# Fitting a minibinder to a nonpolar patch on HPr

A patch of exposed nonpolar side chains poses a problem of both shape and hydration. A binder gains by covering the patch and releasing the water around it, but it must also accommodate the charged residues and backbone groups at the edges, which are costly to bury without a partner. Such a site was the subject here, on an HPr family phosphocarrier protein from Bacillota, and the binder was a helical miniprotein of 79 residues. All of the complexes were computer models, and all outcomes were predictions drawn from them rather than measurements.

Target sequence: MMTPIKVKNVKDIEKINQIVSNYTYDIWIHGKSGMADAKSILGMYVLKLDEPLTLVVPDNVNPKKLFKDLEEFIHFPAQAE

Starting binder sequence: SLNEEDIAIAEKLVEELKAQGDEDNVYIGKSIIRRVKAGKYTERQLQNILAARLKNPVFRRLIEAAIRVARRQEAARNQ

Co-folded model of the target and the binder:
Amino acid sequence: MMTPIKVKNVKDIEKINQIVSNYTYDIWIHGKSGMADAKSILGMYVLKLDEPLTLVVPDNVNPKKLFKDLEEFIHFPAQAE
Amino acid sequence: SLNEEDIAIAEKLVEELKAQGDEDNVYIGKSIIRRVKAGKYTERQLQNILAARLKNPVFRRLIEAAIRVARRQEAARNQ
């Protein structure tokens, strides 16, 4: 399961990391230049924030609560499809 | 100790990053220092961050100091 995200700065990276650490399943962030385990703050510092980023979760989980917790970062505007 | 000296260097370099207005590298630098003090890192993680963030030479010097601490801590564990 994938959803686009917008991350403005490293402060947002820290917020995302804090939220995803409450979940037991794997959560990844993919960019064109690399990918990171969202639970590894040091891994997330490798991401280039000026690229499109995608949040990735396993297909066998229900990400509804996670996506609500991360809603300020999810870039899926109804108008911009 | 050499580790305390390198942590002090890294903390001074955070202040230089603040003066430059490089807020992202300030956040990263503070986080790295905290994790190095707590032992919550690997040298590979620090090297990957260094390779990804070469544009700011002040930040480069900060993470190089952190890597020196990491190497000394790793060497001490292997004795």
């Amino acid at each position: 399961m994938m959803t686009p995200i917008k991350v403005k700065n490293v402060k947002d990276i820290e917020k995302i990391n804090q939220i995803v650490s409450n979940y037991t399943y794997d959560i990844w962030i993919h960019g064109k230049s690399g990918m990171a385990d969202a639970k590894s703050i040091l891994g997330m510092y490798v991401l280039k924030l000026d690229e499109p980023l995608t949040l990735v979760v396993p297909d066998n989980v229900n990400p509804k609560k996670l996506f609500k917790d991360l809603e300020e970062f999810i870039h899926f505007p109804a108008q911009a499809e | 100790s050499l580790n305390e000296e390198d942590i002090a260097i890294a903390e001074k370099l955070v202040e230089e990053l603040k003066a430059q207005g490089d807020e992202d590298n300030v956040y990263i630098g503070k986080s790295i220092i905290r994790r190095v003090k707590a032992g919550k890192y690997t040298e590979r993680q620090l090297q990957n961050i260094l390779a990804a963030r070469l544009k700011n030479p002040v930040f480069r010097r900060l993470i190089e100091a952190a890597i020196r601490v990491a190497r000394r801590q790793e060497a001490a564990r292997n004795q």

In the starting model, helix 2 of the binder stretched across the site. Its Asp24 and Tyr27 lay around target Val10, Ile28 bridged target Val10 and Tyr45, Ser31 hydrogen-bonded to that tyrosine, and Arg35 reached target Ile41 and Leu42. From helix 3, Gln45, Ile49 and Ala52 together covered target Leu42, Tyr45 and Val46, while Arg53 in the following loop bonded to the target backbone. Each variant was made from, and compared with, the highest-ranked design up to that point, called the working design.

## Helix 2 beside target Val10 and Lys11

The first variant carried Tyr27Leu in helix 2, where the tyrosine had rested against target Val10, Lys11 and Glu14. It ranked far higher than the start and became the working design. Leucine kept the contacts with Val10 and Lys11 and gave up the one with Glu14. A compact, branched hydrocarbon probably fitted the valine and the nonpolar stem of the lysine better than a broad aromatic ring did. Touching more of the target had not meant fitting it better.

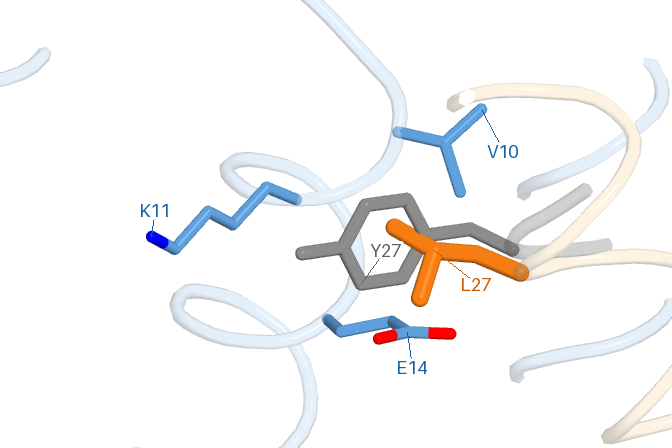
Tyr27Leu is shown with the old side chain in gray, the new one in orange, and target Val10, Lys11 and Glu14 in blue. In every panel, a dashed line is a polar contact in that particular model; only those that persist from model to model count as bonds in the text.

Leu27Gln exchanged that leucine, with its contacts to target Val10 and Lys11, for an amide of roughly similar size. The variant ranked far lower, and leucine stayed. The model no longer placed the binder reliably, so no new contacts could be read. A plausible reason was that the amide had to shed water against a largely nonpolar surface that offered little hydrogen bonding in return.

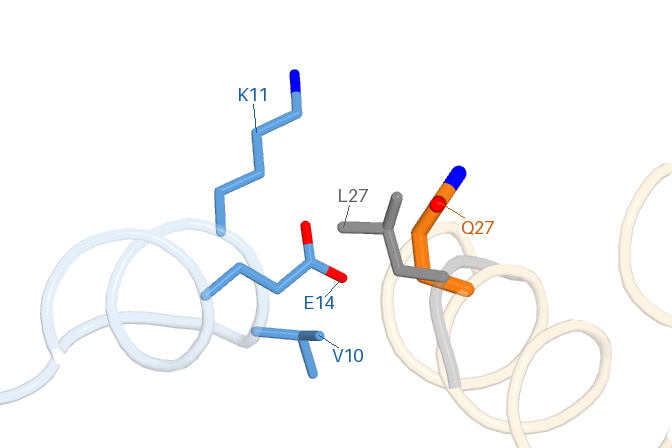
Leu27Gln appears beside target Val10, Lys11 and Glu14.

## Helix 3 and the loop that follows it

In helix 3, Ala52Gly removed the methyl group that had lain against target Val46. This design ranked far below the working design and was dropped. Its position on the target was uncertain. Glycine may have cost both a close nonpolar contact and some helix stability, since its flexible backbone loses more freedom on folding than that of alanine.

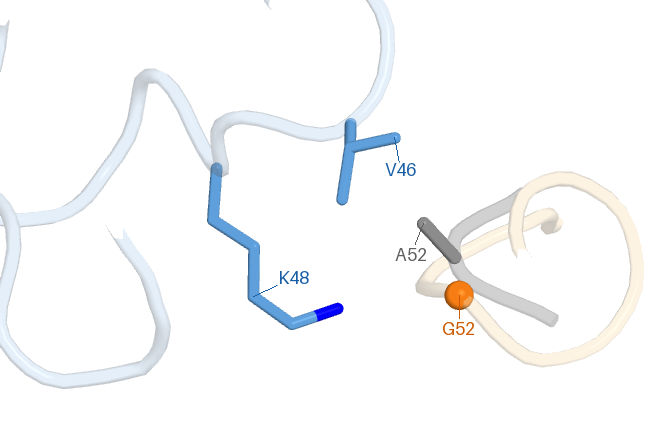
Ala52Gly is laid onto the earlier design's pose, with target Val46 and Lys48 drawn.

One turn earlier in the same helix, Asn48His replaced a residue that only grazed target Val46. The result ranked far lower, so asparagine was retained. No dependable complex emerged, and the faint original contact did not explain so large a fall. The ring may have needed more room than this edge of the interface allowed.

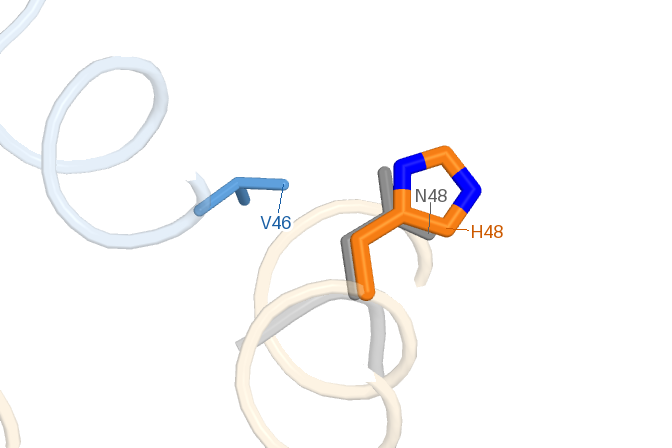
Asn48His is shown near target Val46.

Ala52Met put a long, flexible, nonpolar side chain where the binder's alanine had met target Val46. It ranked far lower and was set aside, with no well-defined binding mode. Taken with the glycine variant, this suggested a close approach between the proteins, with room for a methyl group and little more. Added hydrophobic surface is generally useful only where there is space to hold it.

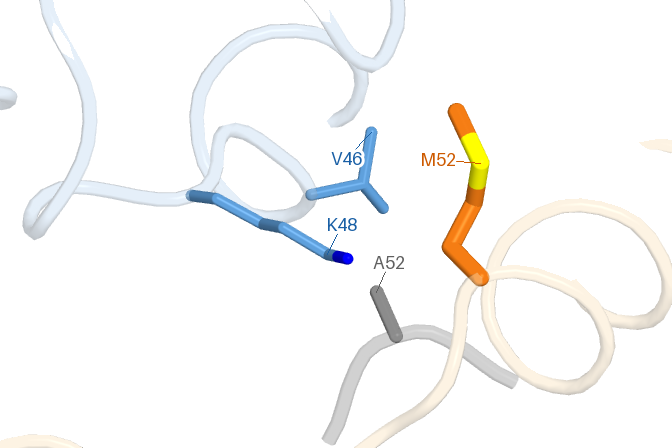
Ala52Met is shown with target Val46 and Lys48.

Near the beginning of helix 3, Gln45His altered the binder residue that leaned on target Leu42. The variant came out far lower in the ranking, and glutamine remained. The model gave no trustworthy contacts for the histidine. Glutamine could perhaps lay its methylene groups against the leucine while turning its amide toward water, an arrangement that a rigid ring would struggle to copy.

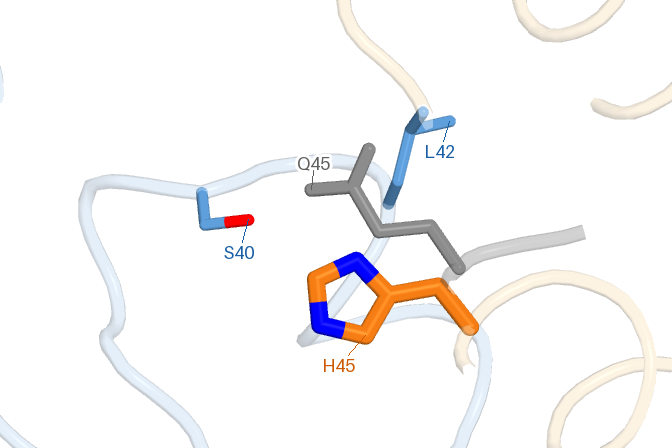
Gln45His appears alongside target Ser40 and Leu42.

Arg53Lys changed the loop residue that hydrogen-bonded to the backbone of target Tyr45, while keeping its positive charge. The design ranked far lower and was not carried forward. No convincing pose was found for it. Charge alone was apparently insufficient: arginine reaches farther than lysine, and its flat guanidinium group may have presented a donor at the distance and angle that the backbone carbonyl required.

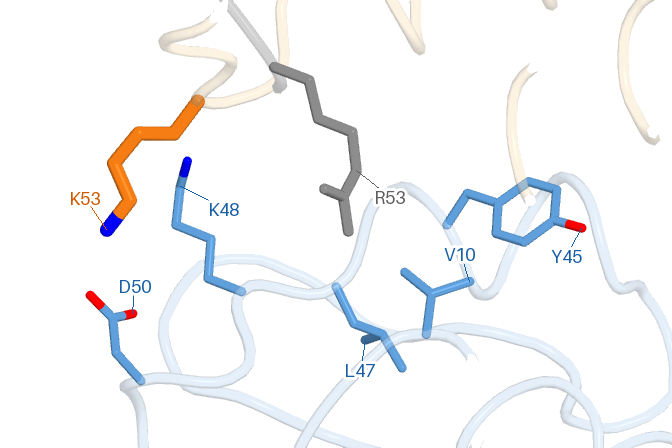
Arg53Lys is overlaid on the earlier design's pose among target Val10, Tyr45, Leu47, Lys48 and Asp50.

## Helix 2 and positions elsewhere on the fold

Asp24Ser shortened and neutralized a residue near the start of helix 2. The aspartate had nestled against target Asn9 and Val10 and hydrogen-bonded to the Val10 backbone. The serine variant ranked far lower, leaving aspartate in place, and its docking was unresolved. A carboxylate is a strong acceptor for a backbone NH, and the shorter, uncharged hydroxyl probably could not reproduce that bond.

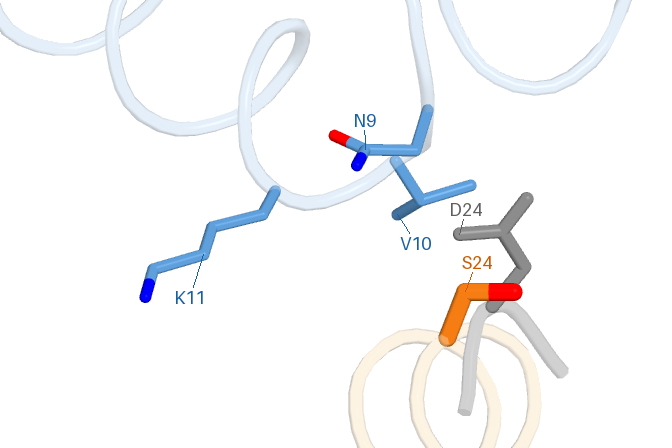
Asp24Ser is superimposed on the earlier design's pose next to target Asn9, Val10 and Lys11.

In helix 4, Ala66Leu enlarged a side chain that had no persistent contact with the target. The ranking was essentially unchanged, and the working design kept alanine. Leucine made no lasting contact either. Both residues suit a helix, so the edit probably left the fold and the binding face much as they had been.

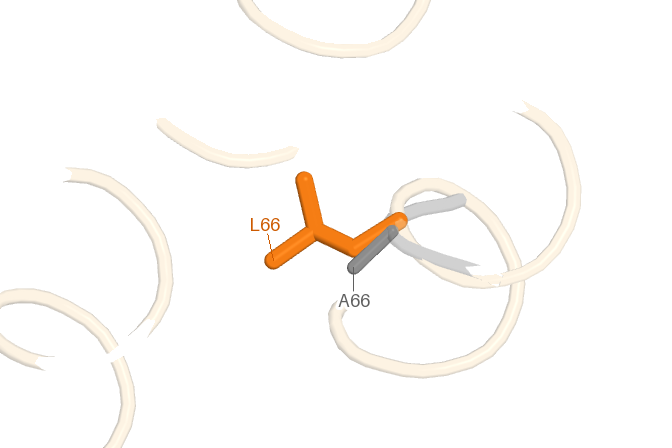
Ala66Leu is shown with no target residue close enough to be drawn.

Back in helix 2, Leu27Lys placed a long side chain with a charged tip where leucine had touched target Val10 and Lys11. It ranked far lower and was discarded. The binder's placement was too uncertain to describe. As with glutamine, a polar group was probably a poor cover for this surface, and the positive charge may also have been repelled by target Lys11.

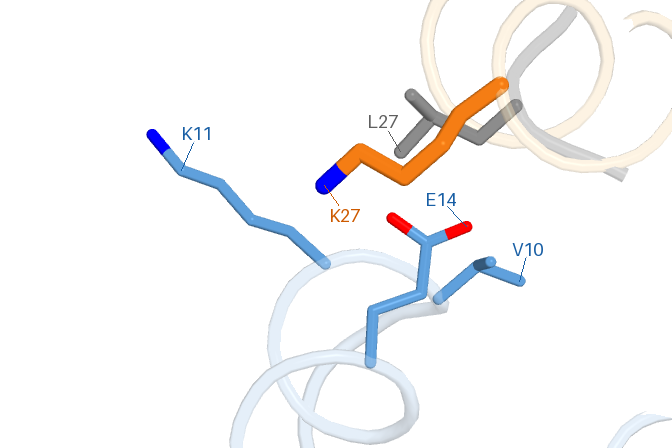
Leu27Lys is laid onto the earlier design's pose beside target Val10, Lys11 and Glu14.

Leu27Phe offered the same target residues, Val10 and Lys11, a nonpolar aromatic ring in place of the leucine. This variant also ranked far lower, and Leu27 was kept. Although there was no reliable pose to inspect, the series at this position was informative. Leucine had outranked both aromatic residues and both flexible polar ones, which suggested that the site selected for shape as well as hydrophobicity.

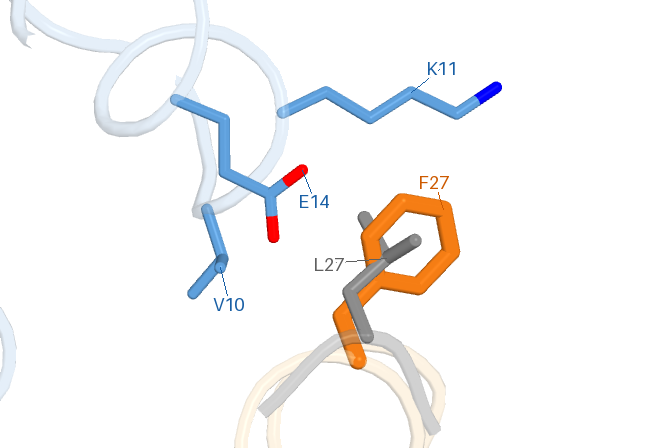
Leu27Phe is shown against target Val10, Lys11 and Glu14.

Toward the far end of helix 2, Arg35Tyr replaced an arginine that lay across target Ile41 and Leu42. The two designs ranked about level, so the edit was not adopted. Tyrosine touched the same target residues. Its ring presumably stood in for the nonpolar part of arginine, and the positive charge seemed dispensable here.

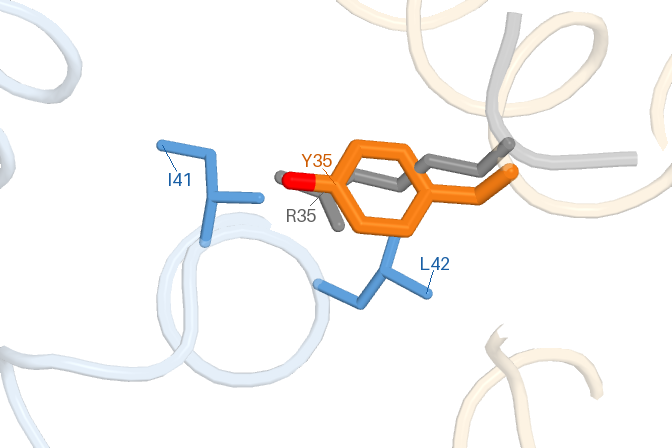
Arg35Tyr appears with target Ile41 and Leu42.

Arg53Trp brought an indole into the loop after helix 3, at the position that had bonded to the backbone of target Tyr45. The variant ranked far below the working design, which kept its arginine. No clear arrangement of the complex was predicted. Tryptophan has an NH donor, but it is fixed within a bulky ring and, like the lysine amine, probably could not take up the geometry of the guanidinium group.

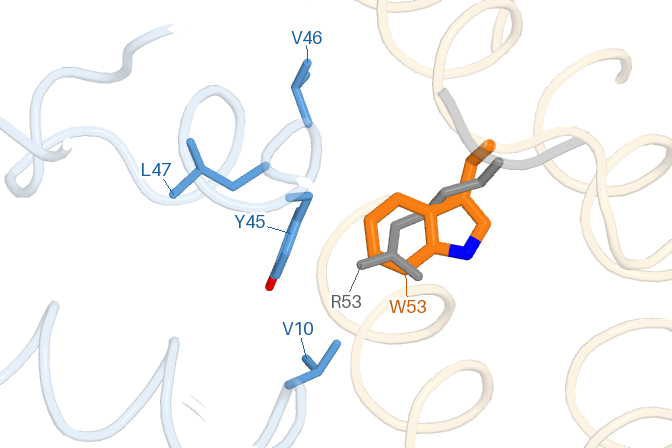
Arg53Trp is overlaid on the earlier design's pose with target Val10, Tyr45, Val46 and Leu47.

In helix 2, Asp24Ile substituted a branched hydrocarbon for the aspartate that touched target Asn9 and bonded to the backbone of target Val10. It ranked far lower and was left behind, again without a dependable pose. An isoleucine side chain cannot accept a hydrogen bond, so any packing against the valine may have come at the price of an unsatisfied backbone NH. This agreed with the reading of the serine variant.

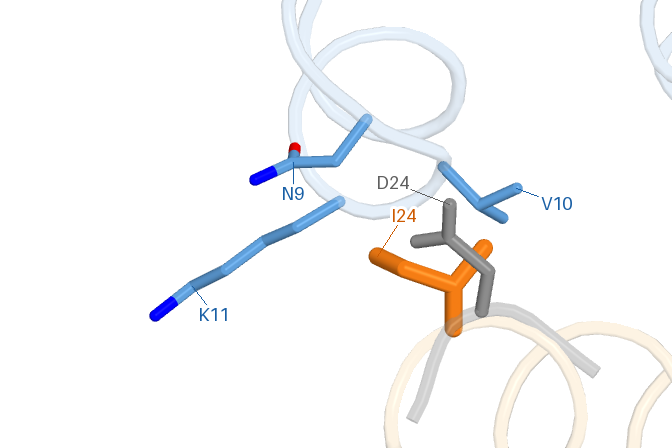
Asp24Ile is placed on the earlier design's pose near target Asn9, Val10 and Lys11.

## The rim around target Leu42

Arg35His put a small, mostly neutral ring at the helix 2 position where arginine had contacted target Ile41 and Leu42. The variant ranked higher and became the working design, now carrying both Leu27 and His35. Histidine rested on Leu42 and no longer on Ile41. Because uncharged tyrosine had made little difference, removal of the charge was unlikely to be the whole reason. The smaller side chain may simply have settled against Leu42 with less crowding.

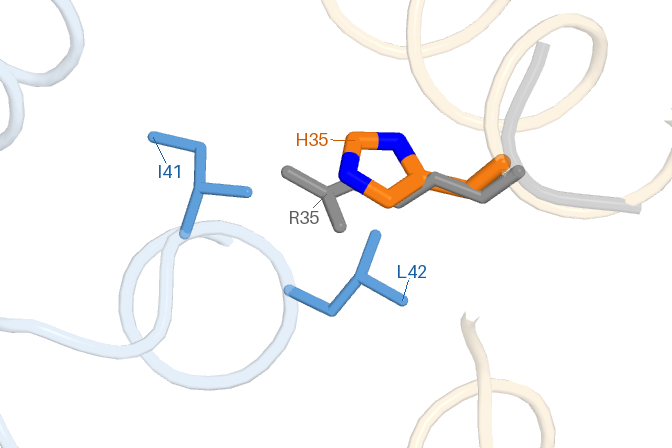
Arg35His is shown beside target Ile41 and Leu42.

Lys40Trp lay in the loop between binder helices 2 and 3, where the lysine made only glancing contact with target Leu42. The design ranked far lower, and lysine was retained. The complex could not be modelled with confidence, and the slight original contact offered no explanation. A large aromatic group might have disturbed the loop or its neighbors, but that remained conjecture.

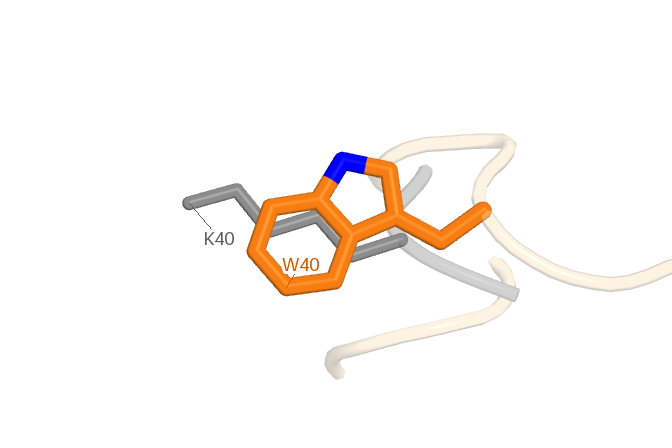
Lys40Trp is shown without target residues, as none was near enough to draw.

In the same loop, Tyr41Ala cut back to a methyl group a binder tyrosine that just brushed target Leu42. This variant ranked higher, and the edit joined the working design. Alanine brushed Leu42 only lightly as well, so the contacts did not account for the gain. Removing the ring may have let the loop and the adjoining helices sit more comfortably.

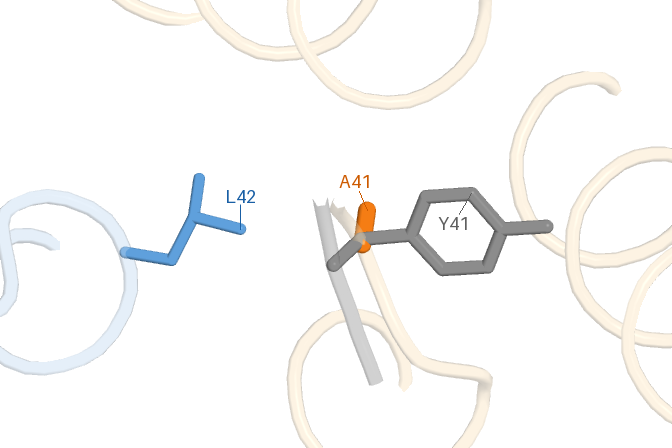
Tyr41Ala appears next to target Leu42.

## The interface as a whole

The best design overall was Tyr27Leu + Arg35His + Tyr41Ala. It ranked far higher than the start, and its interface was predicted with confidence.

Final binder sequence: SLNEEDIAIAEKLVEELKAQGDEDNVLIGKSIIRHVKAGKATERQLQNILAARLKNPVFRRLIEAAIRVARRQEAARNQ

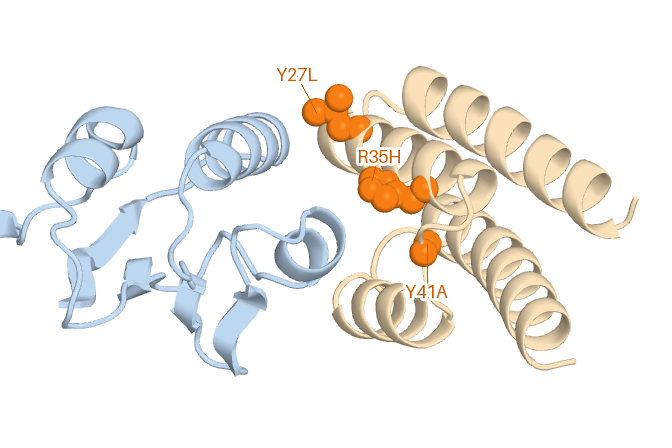
The whole final complex is shown with the target in pale blue, the binder in pale orange, and the side chains from Tyr27Leu + Arg35His + Tyr41Ala as orange spheres.

The predictions favored a binder that covered target Val10, Leu42, Tyr45 and Val46 closely and secured that cover with hydrogen bonds to the target backbone. Those bonds came from binder Asp24, to target Val10, and binder Arg53, to target Tyr45, and neither position tolerated the replacements tried. For packing, the preferred binder residues were a medium-sized aliphatic leucine at 27, a small alanine at 52 and a flexible glutamine at 45. Binder Ile28, Ser31 and Ile49 surrounded target Tyr45 in the model, although they were never varied and their importance went untested.

At the rim near target Leu42, the predictions favored smaller side chains, with histidine at binder position 35 and alanine at 41, while leucine for alanine at the remote position 66 made little difference. They disfavored aromatic or polar residues at 27, glycine or a long side chain at 52, and the rings tried at 40, 45 and 48, even where the original residue had scarcely reached the target. Predicted binding was best when the backbone hydrogen bonds were preserved and the nonpolar patch was met with side chains of modest, well-matched size.